# Substitutions in a minibinder against a Pantoea ananas tail fiber assembly protein

The starting design was an 86-residue minibinder modelled against a tail fiber assembly protein from Pantoea ananas.

Target sequence: MTKFITVGVNGEITGMYLDDPGGGVELSNEDWNSVGPGYTYFDGKLTPPPEPTDEEIKAQHEAEVKFFNEIEKESRLSFATKKIVVWQTKLLIGRKLTDSESLSLNNWMDYIDALHSIDADTSDKLSWPVAPD

Starting binder sequence: SSPSERAKRKVFKFLRRLGLKPDYPGDLMEVSVKGNIVEVKVENLVQRARVSPEQAERLKELIEKVYMSYETPDGEFIAAIRAPSQ

This is the structural model for those sequences.
Amino acid sequence: MTKFITVGVNGEITGMYLDDPGGGVELSNEDWNSVGPGYTYFDGKLTPPPEPTDEEIKAQHEAEVKFFNEIEKESRLSFATKKIVVWQTKLLIGRKLTDSESLSLNNWMDYIDALHSIDADTSDKLSWPVAPD
Amino acid sequence: SSPSERAKRKVFKFLRRLGLKPDYPGDLMEVSVKGNIVEVKVENLVQRARVSPEQAERLKELIEKVYMSYETPDGEFIAAIRAPSQ
Repeated sequence: MTKFITVGVNGEITGMYLDDPGGGVELSNEDWNSVGPGYTYFDGKLTPPPEPTDEEIKAQHEAEVKFFNEIEKESRLSFATKKIVVWQTKLLIGRKLTDSESLSLNNWMDYIDALHSIDADTSDKLSWPVAPD
Repeated sequence: SSPSERAKRKVFKFLRRLGLKPDYPGDLMEVSVKGNIVEVKVENLVQRARVSPEQAERLKELIEKVYMSYETPDGEFIAAIRAPSQ
């Protein structure tokens, strides 16, 4: 048995582990297969959460959109940063870029600026700028 | 099924082989990889598994093919994944 949960003072499950975290409760394979978000644990028993209300479902969808918007913005920024790193390094050490490299760097910087102008902390569907070639 | 859906199923199959429980239909999950630690977060519930370096690299390869992902300056790989369509 290598399956553990950690439990808060109100019975909330704060973590699930495949090795002993220290201070955890070992679960049977059957209980491990049943446990999920919103479950509580008291006196050796897991209790599933109540069915969500329509309001809770809407709030969950809105939170999912916000989370996805954040990941998409960060993913696009990370990709753009990797695209320009060699050109950044050349300039930092005093080398010159070719005309083609300078154009590409400028296009990627415009894209980065457009990404920074977008507030991803929203549950609205966002329109993303088109990345350079 | 489409090539994208097949690739998503490979990610989920791999997570299950690591001992993790990724099967929460309709939920968006955060997956992170820090060194040999894989975490899957759904809402406020975090699952953690210790993995081999080969398993960590394989998981990242599978995810990158189908999901948006990024790497933090500290080398943490982060992705948002969603259960494949039924």

All structures and binding effects described here were predicted by computation, not measured.

The binder's third strand paired with a target strand, V46 and R48 making backbone hydrogen bonds to target M16 and L18. Binder K21 and Y24 held the target's W32–P37 stretch, while binder L28, E30, M68, Y70 and A80 lay against a target helix, from E64 to S75.

Each design below was made from, and compared with, the best one so far, called the reference.

## R50Y

Binder R50, on the third strand, formed a salt bridge with target D19. In the prediction, R50Y appeared detrimental to binding. No reliable pose emerged, but tyrosine lacks a positive charge, so losing the attraction to D19 was a plausible cause.

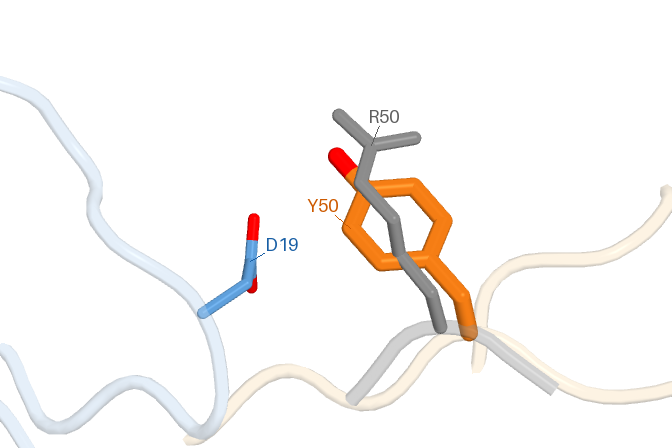
R50Y beside target D19, with the old side chain in gray, the new one in orange and the target in blue. These views use one predicted model apiece and draw its polar contacts as dashes; the text follows the consensus of the predictions, so the two can differ.

## V42A, R48Q and Y70F

Binder V42 touched target P37, R48 rested on target Y17 within the strand pairing, and Y70 met target E74. With V42A, R48Q and Y70F assessed together, the binder was predicted to underperform the reference. Its placement was uncertain, and the three effects could not be separated.

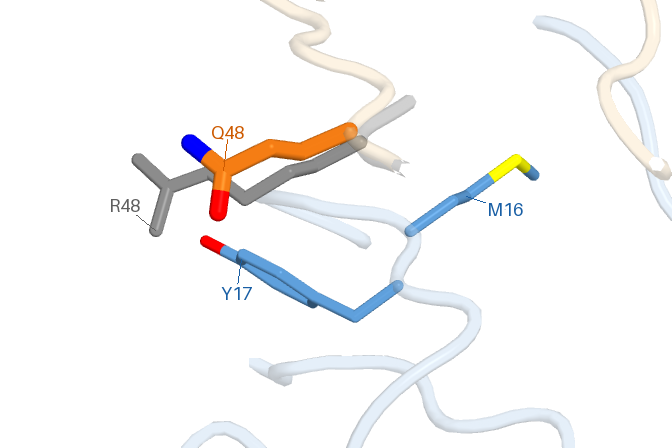
R48Q with target M16 and Y17.

## L20Q

Binder L20, in a loop, only grazed target L18. As a result of L20Q, predicted affinity was lost. The model settled on no clear arrangement, though a polar amide may have been a poor neighbour for the target's leucine.

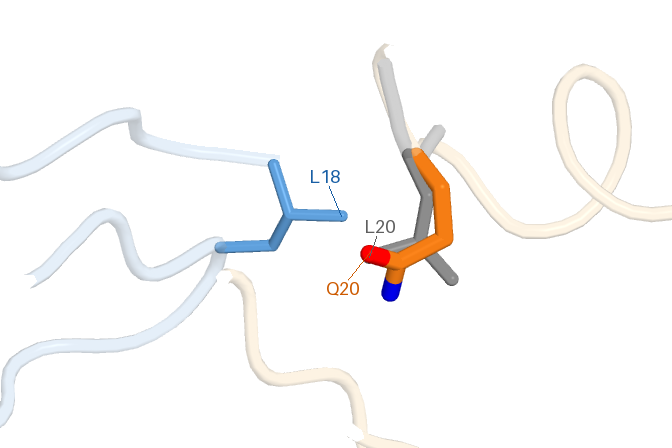
L20Q near target L18.

## E30R

Binder E30, on the first strand, lay against target F67. On this prediction, E30R would make binding much stronger, and the design became the reference.

R30 kept the F67 contact. Elsewhere, binder Y70 gained a hydrogen bond to target E70, and binder E43 and M68 reached target Q60 and F68, respectively, while binder S69 lost its backbone hydrogen bond to target S75. Arginine can lie flat on an aromatic ring, and its charge probably suited a helix bearing E64, E70 and E74 better than glutamate's did.

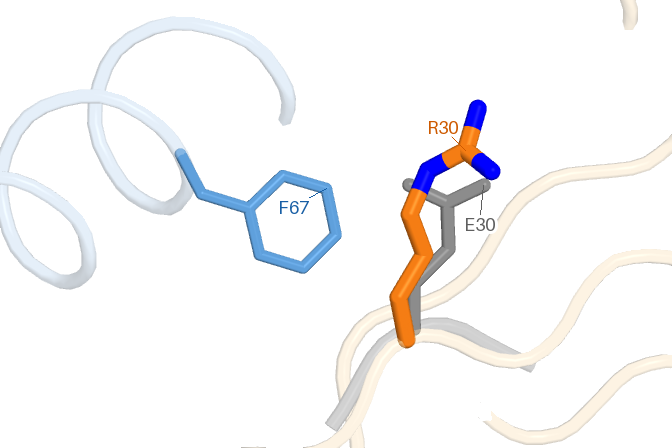
E30R against target F67.

## L28Y

In the new reference, binder loop residue L28 contacted target E64 and F67. The computed binding outlook for L28Y was likely negative. Tyrosine kept both contacts and added target F68, so the contacts did not explain the decline. Touching more of the target did not guarantee a better fit.

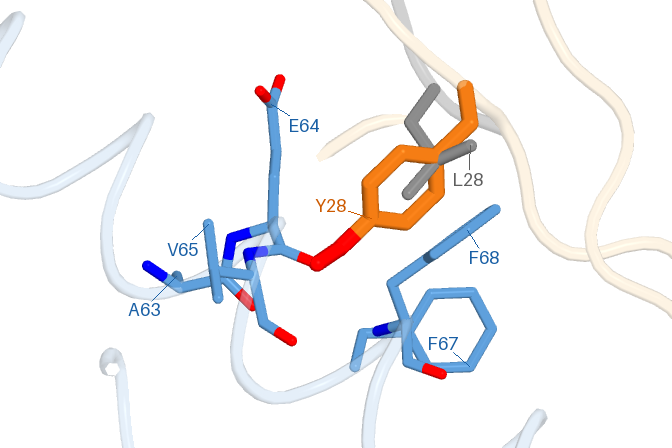
L28Y among target residues including E64, F67 and F68.

## Y24V, S69L and A80V

Binder Y24 hydrogen-bonded to the backbone of target V35 and covered G36 and P37. At the target helix, binder S69 skimmed I71 and S75, and binder A80 sat against F67 and I71. The Y24V, S69L and A80V mutant was expected to bind far less avidly than the reference.

It had no dependable pose. Valine lacks tyrosine's hydroxyl and reach, and the other two substitutions added bulk by the helix, so any of them might have contributed.

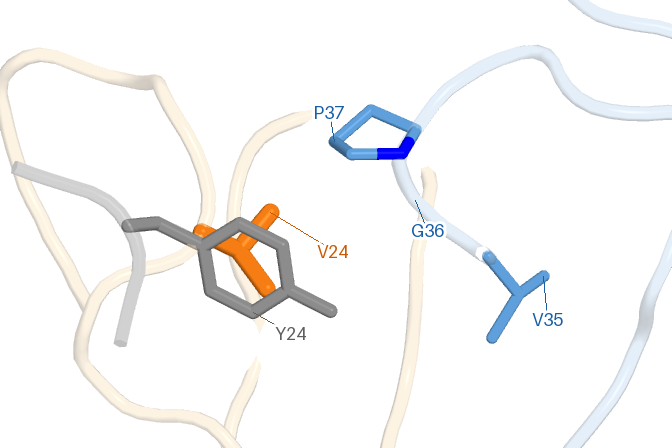
Y24V with target V35, G36 and P37.

## A80L

Binder A80, on the fifth strand and touching target F67 and I71, was next changed alone. A80L appeared strongly detrimental to predicted binding. The binder could not be placed with confidence, perhaps because a space that accepted a methyl group was too tight for leucine.

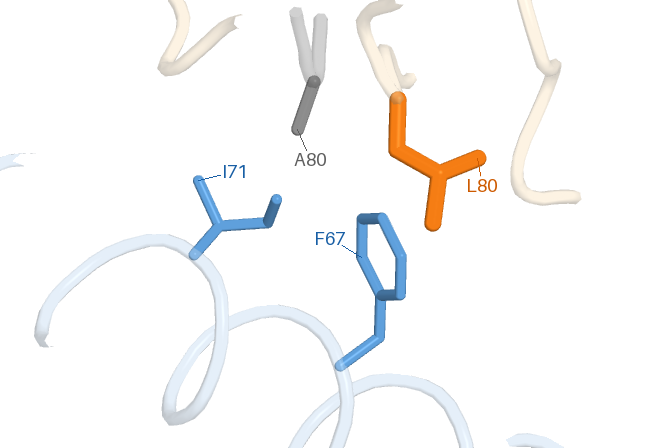
A80L facing target F67 and I71.

## Y24Q, R30H and R82E

Binder Y24 held the target's V35–P37 loop, R30 leaned on target F67, and R82 had only marginal contact with target E64. When Y24Q, R30H and R82E were assessed, the modelled binder fell far short of the reference.

No trustworthy pose resulted. Possible causes included losing the tyrosine ring, giving up the favourable R30 and bringing a negative charge near target E64.

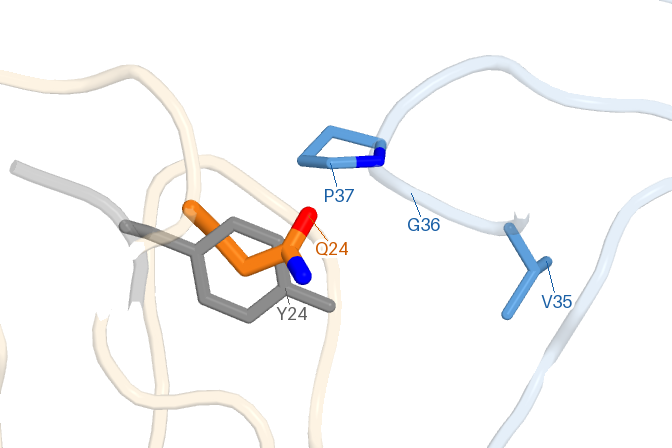
Y24Q beside target V35, G36 and P37.

## Y70L

Binder Y70, on the fourth strand, hydrogen-bonded to target E70 and lay across I71 and E74. With Y70L, much of the predicted affinity was lost. The new contacts were uncertain, but leucine offers neither a hydroxyl nor a broad ring, and either could have mattered.

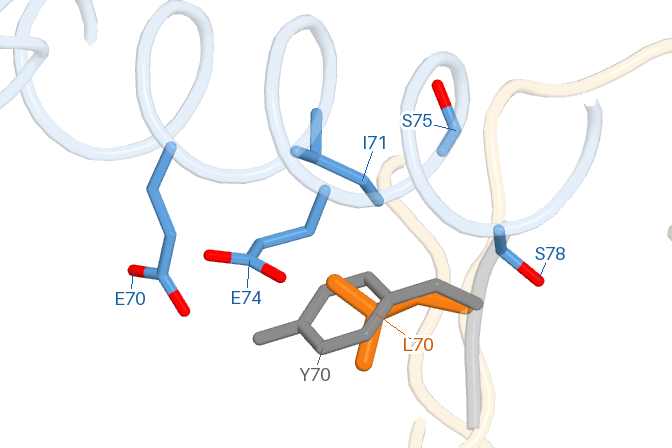
Y70L laid onto the earlier design's pose, near target E70, I71 and E74.

## L20N, R30A and R50I

Binder L20 brushed target L18, R30 covered target F67, and R50 paired with target D19. By this prediction, L20N, R30A and R50I would together make binding much weaker. The complex was poorly defined. Removing two arginines near acidic parts of the target was a reasonable suspect, although no substitution was isolated.

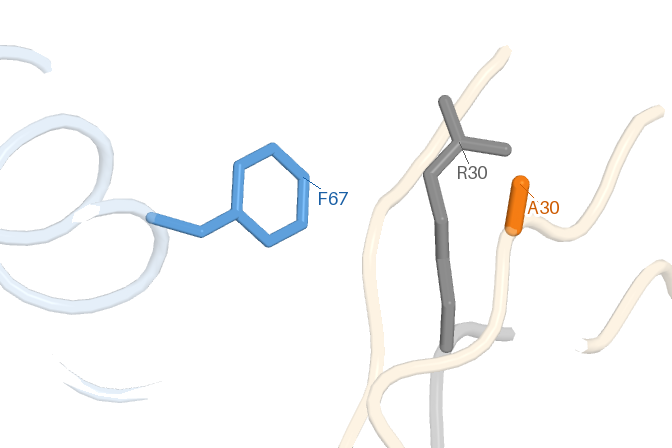
R30A opposite target F67.

## L20F

This substitution enlarged binder L20, which just reached target L18. The predicted binding outlook for L20F was likely very negative. With no credible pose, contacts offered no explanation. The ring may have been hard to accommodate with the rest of the binder unchanged.

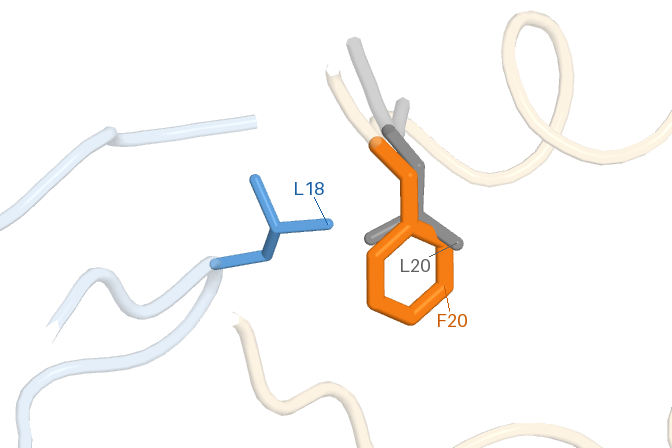
L20F next to target L18.

## N44Q, I78T and A80R

Binder N44, in a loop, had no consistent target contact. Binder I78 lightly touched target F67 and I71, where A80 also rested. The N44Q, I78T and A80R mutant was predicted to bind much less avidly than the reference.

Its position was unresolved. Crowding by arginine would agree with the A80L result, but the other substitutions could also have hurt.

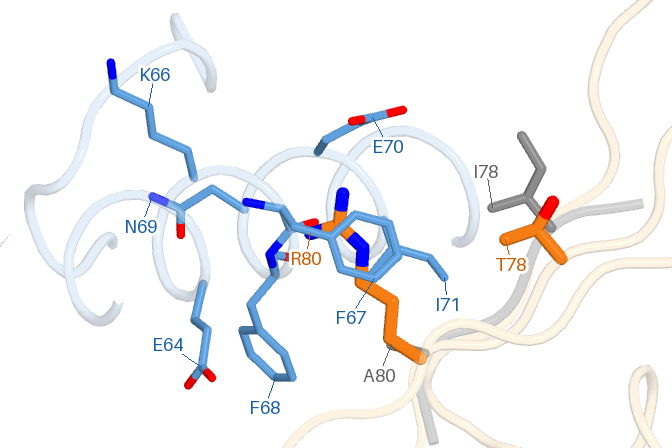
A80R and I78T laid onto the earlier design's pose, around target F67, E70 and I71.

## R48Q

Binder R48 made backbone hydrogen bonds with target M16 and L18, and both rested on and hydrogen-bonded to Y17. On its own, R48Q appeared detrimental to modelled binding.

Q48 kept the M16 bond and the contact with Y17, but lost the hydrogen bonds to Y17 and L18. The shorter side chain may have loosened this end of the strand pairing. A salt bridge gained between binder R82 and target E64 evidently did not compensate.

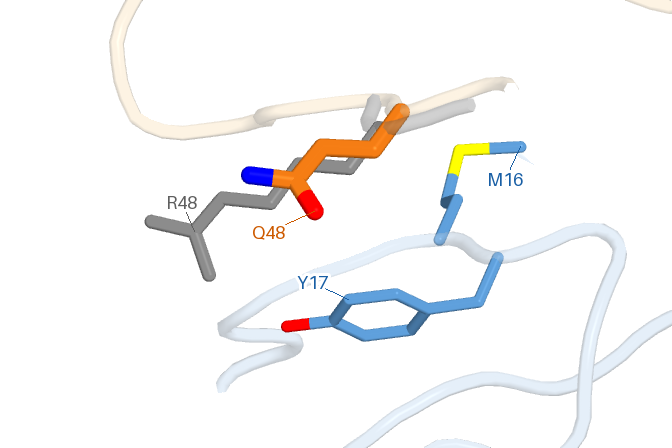
R48Q alongside target M16 and Y17.

## L20V

Here binder L20, at the edge of contact with target L18, was shortened. Once L20V was assessed, the binder was predicted to underperform the reference. V20 made no lasting target contact, although binder R82 gained a salt bridge with target E64. Valine, though nonpolar, probably lacked the necessary reach.

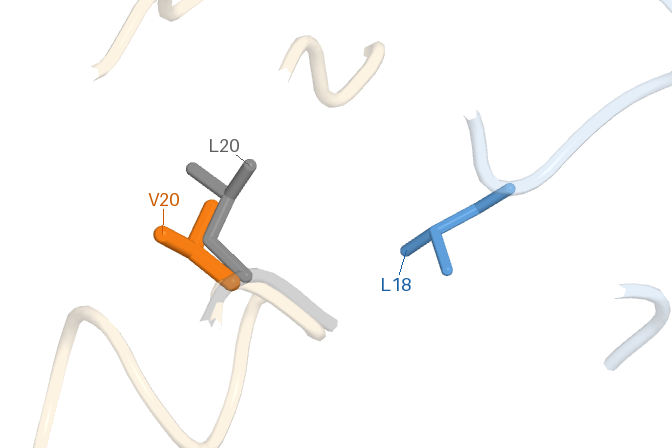
L20V with target L18.

## L20N, Q47L and I78F

Binder Q47 lay against target M16, while L20 faintly contacted target L18 and I78 grazed target F67 and I71. As a result of L20N, Q47L and I78F, computed affinity dropped sharply. No convincing pose showed why. Polarity at binder position 20 was one candidate, as with L20Q, and bulk beside the target helix was another.

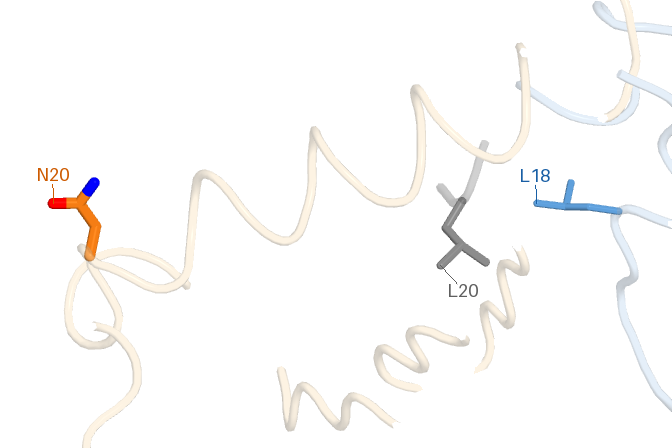
L20N laid onto the earlier design's pose, near target L18.

## R30F

Binder R30, still the only substitution carried forward, rested on target F67. On this prediction, R30F would make binding far weaker. Two aromatic rings can pack well, yet no reliable complex emerged. This suggested that arginine's charge or flexible reach mattered beyond simply covering F67.

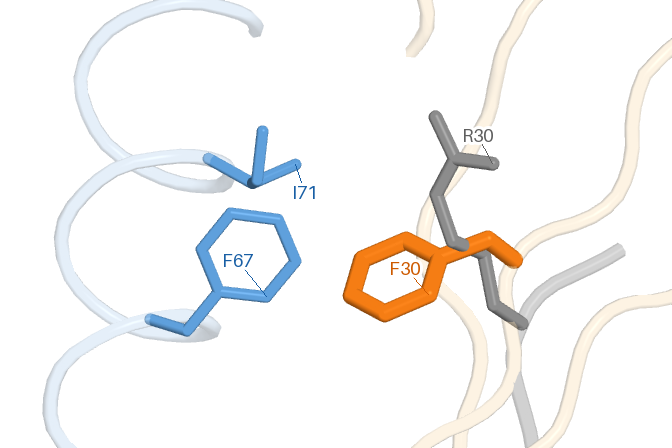
R30F with target F67 and I71.

## L20F, M29L and V46F

Binder L20 grazed target L18, M29 on the first strand skimmed target F67, and V46 paired through its backbone with target M16. The predicted binding outlook for L20F, M29L and V46F was likely very positive, and this design became the reference.

F20 now pressed against target L18. F46 kept the backbone pairing and covered target G15 and Y17, plausibly using the room left by glycine's lack of a side chain. L29 still hardly reached target F67. The backbones of binder L28 and R50 gained hydrogen bonds to target E64 and D19, respectively, and binder L45 picked up contact with target G15. Hydrogen bonds from binder Y24 to target V35 and from binder R48 to target Y17 were lost.

L20F alone had been strongly unfavourable, so the gain depended on M29L, V46F or both. They may have helped F20 fit or simply outweighed its cost.

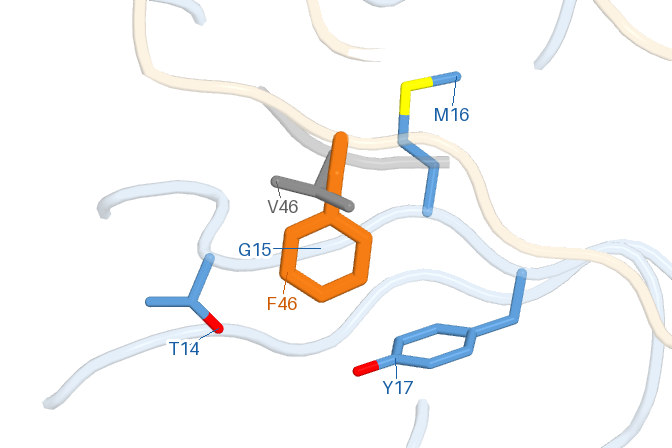
V46F beside target T14, G15, M16 and Y17.

## The design with L20F, M29L, E30R and V46F

The best design carried these four substitutions and was predicted to bind far better than the start.

Final binder sequence: SSPSERAKRKVFKFLRRLGFKPDYPGDLLRVSVKGNIVEVKVENLFQRARVSPEQAERLKELIEKVYMSYETPDGEFIAAIRAPSQ

Its interface was modelled with confidence. Binder R30 both lay on target F67 and formed a salt bridge with E70, while binder D27 sat close to the like-charged target E64.

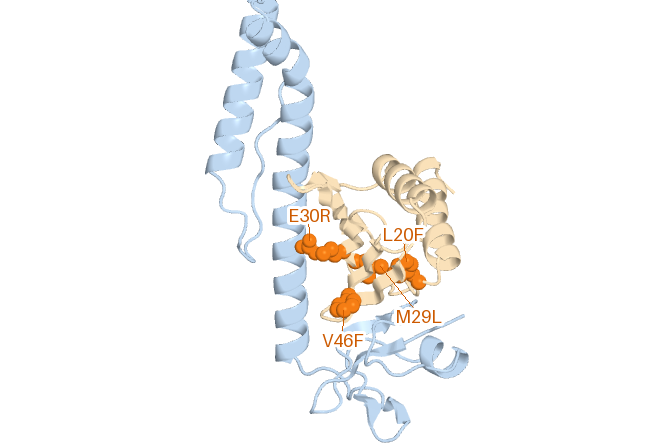
The whole final complex, with the target in pale blue, the binder in pale orange and side chains that differ from the start as orange spheres.

## What this target wants from a binder

The predictions favoured a binder strand paired with target M16–L18, with nonpolar L45 against the target strand and P37, and arginines at binder positions 48 and 50 near target Y17 and D19. Phenylalanines at binder positions 20 and 46 were favoured as a set with L29. Binder K21 supplied hydrogen bonds to the target backbone at W32, N33 and V35, and Y24 covered target P37.

Along the acidic target helix, with its nonpolar F67 and I71, the preferred binder residues were arginine at 30, leucine at 28, tyrosine at 70 and a small alanine at 80.

The predictions argued against neutral replacements for those three arginines, bulk at binder position 80, tyrosine at 28, leucine at 70, and polar or shorter residues at 20, where even phenylalanine was unfavourable when introduced alone.